# Design review: an antibody Fv against a nucleoid-associated protein

The target is a nucleoid-associated protein from Bacillota.

Target sequence: MHNLASLLMQMEQIESEVNTRLSSLQDRIVQGNSNDGLVNVSGDIWFNIKDITIDREKLAAKPFDLATLETLIAEAVNDAIKKARDLLRTEIGGVFGGKIPPEFAGFFGRSGANSE

Starting Fv, numbered sequentially along each chain: VH: DVQLQESGPSLVKPSQTLSLTCSVTGDSNRYSRWSWIRKFPGNRLEYMGYVDHRGRTSYNPSLKSRISITRDTSKNQYYLDLNSVTTEDTATYYCANYLLSYWGQGTLVTVSA VL: DIVLTQSPATLSVTPGNSVSLSCRASQSISKNLHWYQQKSHESPRLLIKFATTLHSGIPSRFSGSGSGTDFTLSINSVETEDFGMYFCQQNYFTPYTFGGGTKLEIK

All structures and binding effects here are computed, not measured, and may be mistaken.

## The VL CDR3 patch and the VH loops

The first variant combines VH p.Asn29Asp, VH p.Ser32Arg and VL p.Phe93Asp. VH Asn29 rests against target Arg56, VH Ser32 has no stable partner, and VL Phe93 lies across target Leu25, Arg28, Ile29, Val30 and Leu87. If these changes are introduced, the predicted verdict is severe impairment, so the starting design remains the parent sequence. No reliable complex emerges. A carboxylate probably suits that largely hydrophobic patch poorly, though the three effects cannot be separated.

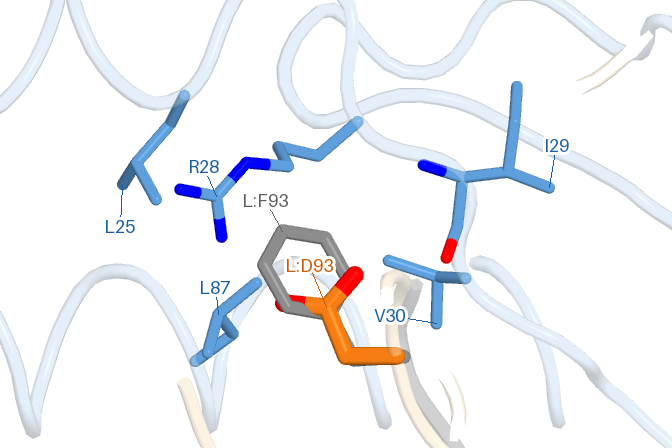
VL p.Phe93Asp overlaid on the parent's pose, with the old side chain gray, the new one orange, and target Leu25, Arg28, Ile29, Val30 and Leu87 blue. Dashes in these pictures mark polar contacts in a single prediction; the discussion ignores those that don't recur across predictions.

VH p.Ser58Val replaces a CDR2 serine with no lasting target contact. My read is a probable gain in predicted affinity, and this becomes the parent sequence. The valine meets target Ile29, plausibly burying hydrophobic surface that serine cannot, although VH Asn29 loses its contact with target Arg56.

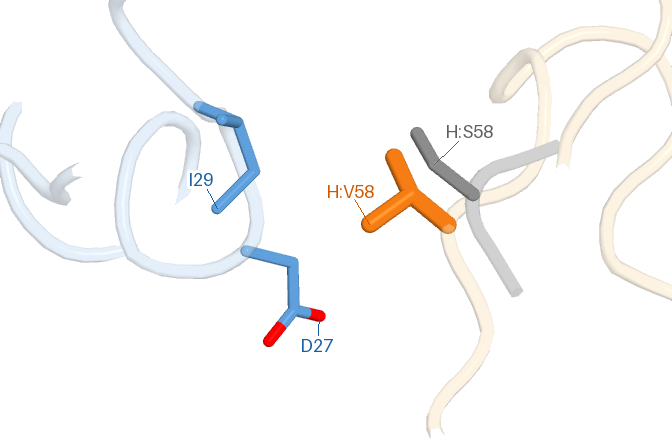
VH p.Ser58Val beside target Asp27 and Ile29.

Next come VH p.Leu99Gln, VL p.Tyr92Met and VL p.Phe93Leu. VH Leu99 grazes target Asp55, VL Tyr92 pairs backbones with target Gln31 and leans on Lys83, and VL Phe93 covers the hydrophobic patch. What they produce is tighter modelled binding, and all three are carried forward. VL Met92 keeps the tyrosine's contacts, while VL Leu93 touches just target Arg28 and Leu87. VH Gln99 has no stable partner, and VH Tyr98 leaves target Asn40. These reduced contacts do not explain the gain.

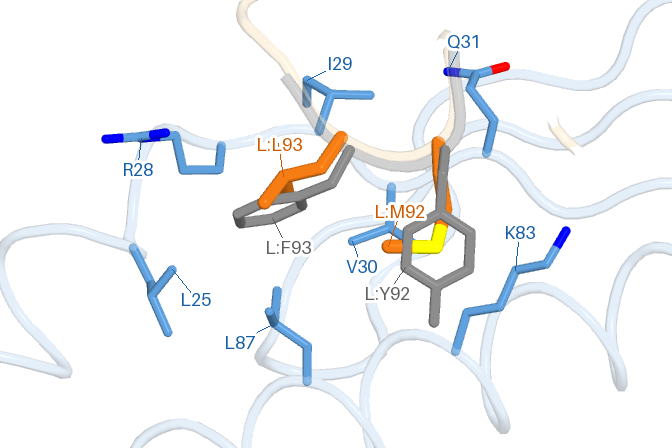
VL p.Phe93Leu and p.Tyr92Met among target residues including Arg28, Gln31, Lys83 and Leu87.

## Around the target's Ile29–Asn33 strand

Another variant carries VH p.Tyr50Met, VL p.Phe50Gln and VL p.Thr94Met. VH Tyr50 brushes target Ile29, and VL Phe50 covers target Asn33 and Gly37. VL Thr94 sits against target Ile29, hydrogen-bonding to its backbone through both main chain and hydroxyl, and its main chain also bonds to target Arg28. With these changes, the computed verdict is a large impairment, and the parent sequence stays. The Fv finds no convincing placement, perhaps partly because methionine lacks the threonine's hydroxyl.

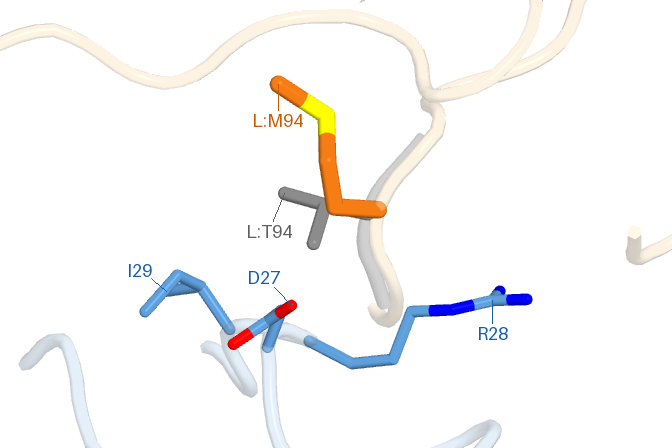
VL p.Thr94Met overlaid on the parent's pose, near target Asp27, Arg28 and Ile29.

VH p.Tyr102Leu is paired with VL p.Thr94Ile. The tyrosine lies against target Glu57 and hydrogen-bonds to it, while the threonine holds target Arg28 and Ile29. I read the prediction as a large loss in affinity, so neither is kept. No dependable complex forms. Both changes remove a bonding hydroxyl, and either could be responsible.

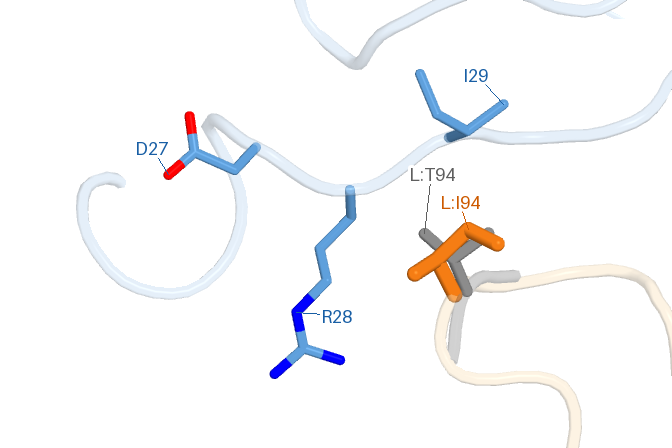
VL p.Thr94Ile overlaid on the parent's pose, near target Asp27, Arg28 and Ile29.

VH p.Arg33Ser comes with VL p.Met92Val. The arginine hydrogen-bonds to target Ser42 and forms a salt bridge with Asp51, and the methionine contacts target Gln31 and Lys83. The pair produces much weaker predicted binding and is dropped. The binding geometry is uncertain. Losing the charge pair is a plausible cause, as is placing a short, branched residue where the backbones meet.

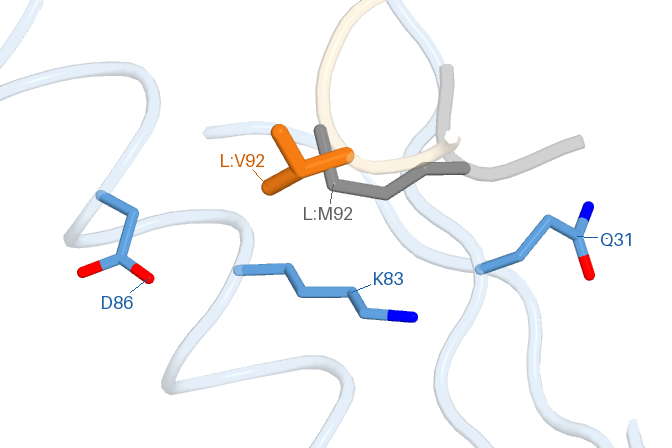
VL p.Met92Val with target Gln31, Lys83 and Asp86.

## Near target Lys83, Leu87 and Arg28

VL p.Ser30Thr alters a CDR1 serine that only just reaches target Lys83. If it is introduced, the expected verdict is essentially no change, and the parent sequence stands. Threonine fits more closely against that lysine, but a little extra contact with a flexible side chain seems to be worth little.

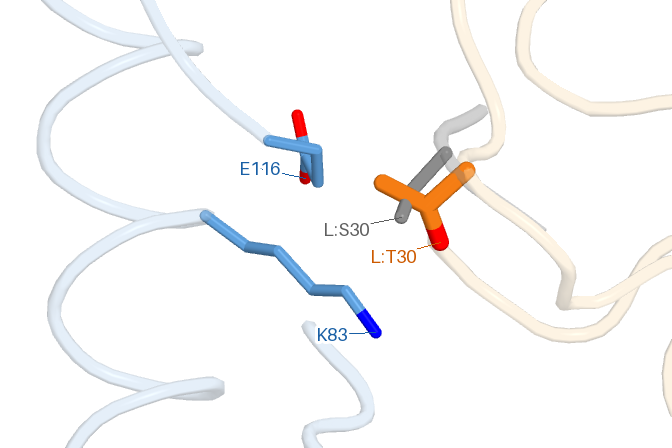
VL p.Ser30Thr with target Lys83 and Glu116.

VL p.Leu93Asp replaces the leucine resting on target Arg28 and Leu87. My read here is a large drop in computed affinity, so leucine stays. No trustworthy pose results. Although the nearby arginine might seem to invite an acid, this isolated change suggests that the position needs nonpolar contact, probably with the arginine's aliphatic stem and target Leu87.

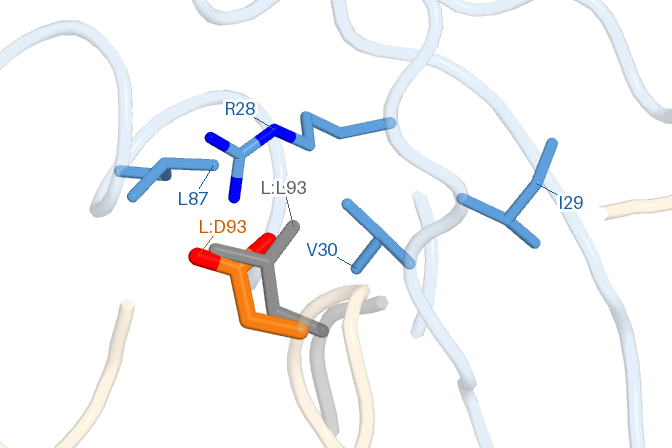
VL p.Leu93Asp overlaid on the parent's pose, with target Arg28, Ile29, Val30 and Leu87.

VH p.Arg30Ser and VH p.Ser101Asp accompany the reversion VL p.Met92Tyr. Neither VH residue has a steady partner, while VL Met92 engages target Gln31 and Lys83. What this set produces is weaker modelled binding, and it is set aside. VL Tyr92 keeps those contacts, adds a hydrogen bond to the backbone of target Lys83 and reaches Leu87. VL Asn32 gains a bond to the backbone of target Gln31. The added contacts do not explain the loss. The two VH positions remain unengaged, but their shift toward negative charge could matter.

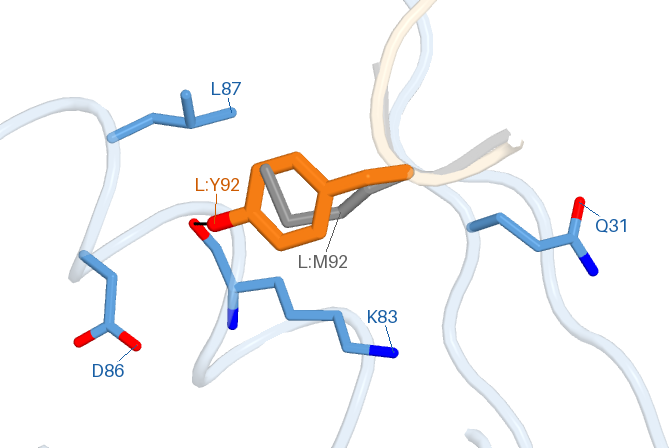
VL p.Met92Tyr with target Gln31, Lys83, Asp86 and Leu87.

VL p.Pro95Tyr changes a proline in glancing contact with target Arg28. The predicted verdict is severe impairment, and proline is retained. The complex cannot be placed with confidence. Proline likely shapes CDR3 so that its neighbors can pair with the target strand.

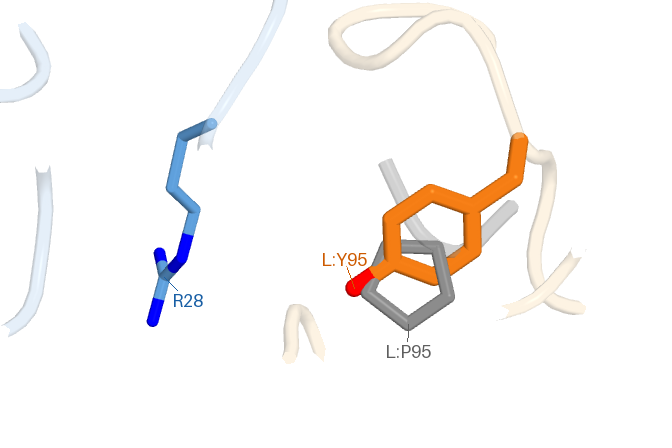
VL p.Pro95Tyr beside target Arg28.

## The VH face near target Ser42 and Asp51

VH p.Tyr31Gln is combined with VH p.Tyr98Lys. VH Tyr31 skims target Arg56, and VH Tyr98 hydrogen-bonds to target Gln31. I read this as a probable gain in modelled affinity, and both enter the parent sequence. VH Gln31 makes no lasting contact. VH Lys98 takes over the bond to target Ser42 from VH Arg33, which now lies against target Thr53. That rearrangement, or extra positive charge near target Asp51, may help, but neither change is tested alone.

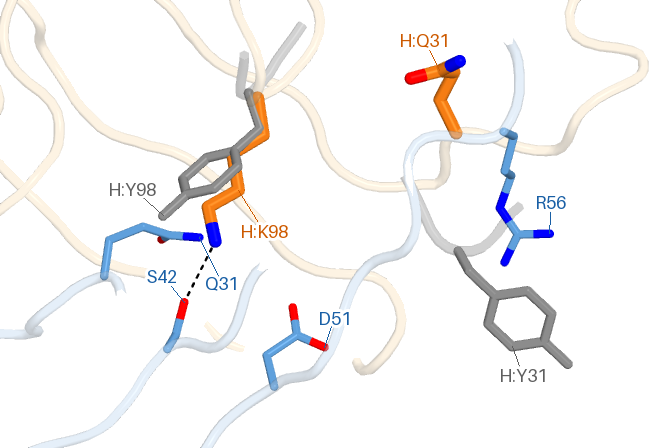
VH p.Tyr98Lys and p.Tyr31Gln with target Gln31, Ser42, Asp51 and Arg56.

VH p.His53Asn replaces a histidine at the fringe of target Asp51. It produces practically unaltered predicted binding and is not adopted. Asparagine touches that aspartate just as lightly, suggesting that neither side chain contributes much.

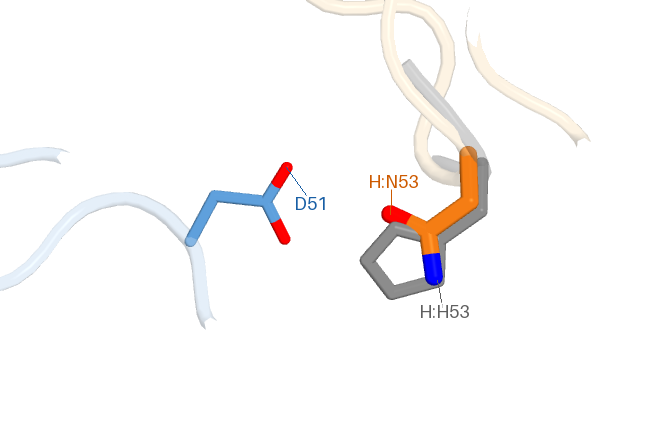
VH p.His53Asn beside target Asp51.

## VL CDR2 and CDR3

VL p.Phe50Gln now appears with VL p.Thr94Ser. The phenylalanine covers target Asn33 and Gly37, and the threonine grips target Arg28 and Ile29. If both are introduced, the computed verdict is impairment, leaving the parent sequence in place. Serine preserves the threonine's contacts. Glutamine leaves target Asn33 but stays against Gly37, hydrogen-bonding to its backbone and to target Asn40 and Lys58. Among other shifts, VH Lys98 and VL Lys49 gain salt bridges to target Asp51 and Glu57 respectively, while VH Tyr102 loses its bond to that glutamate. The new polar contacts may not repay the lost aromatic packing, though serine could share the cost.

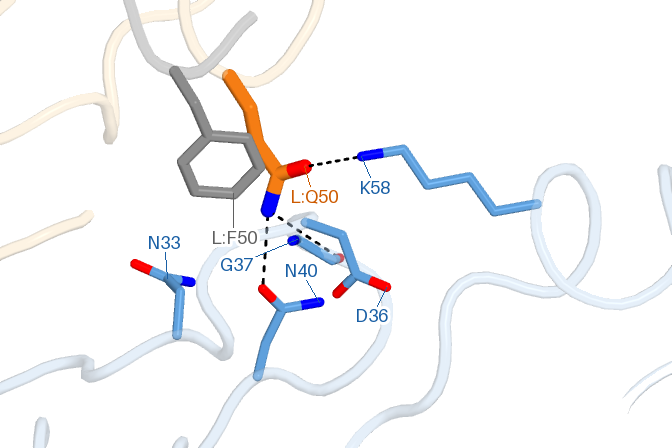
VL p.Phe50Gln with target Asn33, Asp36, Gly37, Asn40 and Lys58.

VL p.Thr94Val swaps the hydroxyl that bonds to the backbone of target Ile29 for a methyl group. My read is a large loss in predicted affinity, so threonine stays. Valine keeps the packing and backbone pairing with target Ile29, but loses the hydroxyl's bond and the bond to target Arg28. A new salt bridge from VH Lys64 to target Asp27 does not make up for them. Since valine and threonine are so alike in shape, the hydroxyl is probably what matters, consistent with the milder loss in the serine variant.

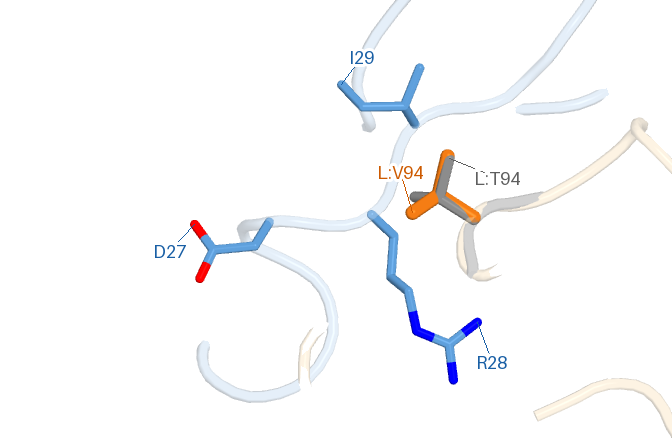
VL p.Thr94Val with target Asp27, Arg28 and Ile29.

VL p.Asn91Ile, p.Leu93Ile and p.Tyr96Arg come together. VL Asn91 and Tyr96 lightly touch target Gln31, while VL Leu93 rests on target Arg28 and Leu87. What they produce is far weaker modelled binding, and none is kept. The Fv docks differently, with VL Ile91 on target Thr68, VL Ile93 on target Lys62, and VL Arg96 forming a salt bridge with target Asp65 and a hydrogen bond with Thr68. The altered loop presumably no longer suits its original site.

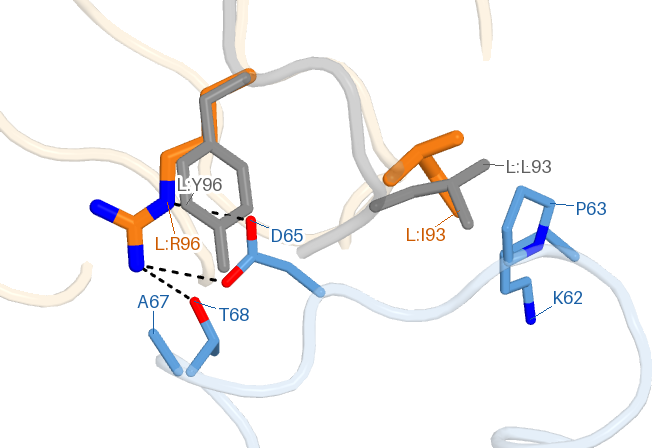
VL p.Leu93Ile and p.Tyr96Arg, with the parent overlaid on the variant's pose, near target Lys62, Asp65 and Thr68.

## What the target asks of a binder

The best design is predicted to bind far better than the start, with a confidently modelled interface. It carries VH p.Tyr31Gln, p.Ser58Val, p.Tyr98Lys and p.Leu99Gln, plus VL p.Tyr92Met and p.Phe93Leu.

Final Fv: VH: DVQLQESGPSLVKPSQTLSLTCSVTGDSNRQSRWSWIRKFPGNRLEYMGYVDHRGRTVYNPSLKSRISITRDTSKNQYYLDLNSVTTEDTATYYCANKQLSYWGQGTLVTVSA VL: DIVLTQSPATLSVTPGNSVSLSCRASQSISKNLHWYQQKSHESPRLLIKFATTLHSGIPSRFSGSGSGTDFTLSINSVETEDFGMYFCQQNMLTPYTFGGGTKLEIK

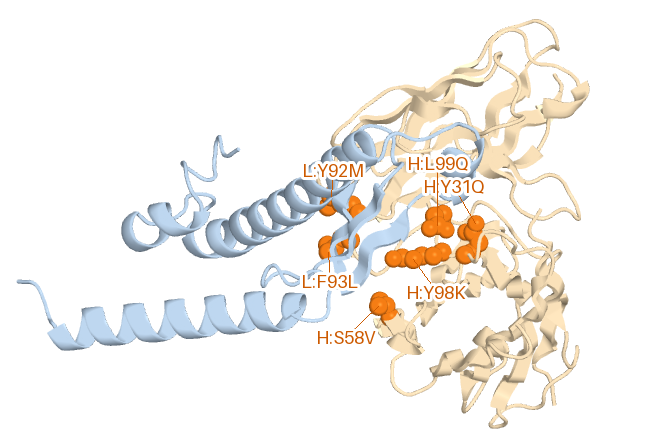
The whole final complex, with the target pale blue, the Fv pale orange, and side chains that differ from the start as orange spheres.

The predictions favor a VL CDR3 that pairs backbones with target Ile29 and Gln31. Within it, they prefer a small hydroxyl-bearing residue at VL 94, a hydrophobic one at VL 93 against target Arg28 and Leu87, and proline at VL 95. Methionine at VL 92 fits against target Lys83, and valine at VH 58 adds useful nonpolar contact with target Ile29.

With less certainty, because the evidence comes from combined changes, they favor basic residues at VH 33 and 98 near target Asp51 and Ser42, tyrosine at VH 102 against target Glu57, and an aromatic ring at VL 50 over target Asn33 and Gly37. They disfavor an acid at VL 93, a purely nonpolar side chain at VL 94, and changes likely to reshape that loop. Extra contacts alone are a poor guide to predicted affinity.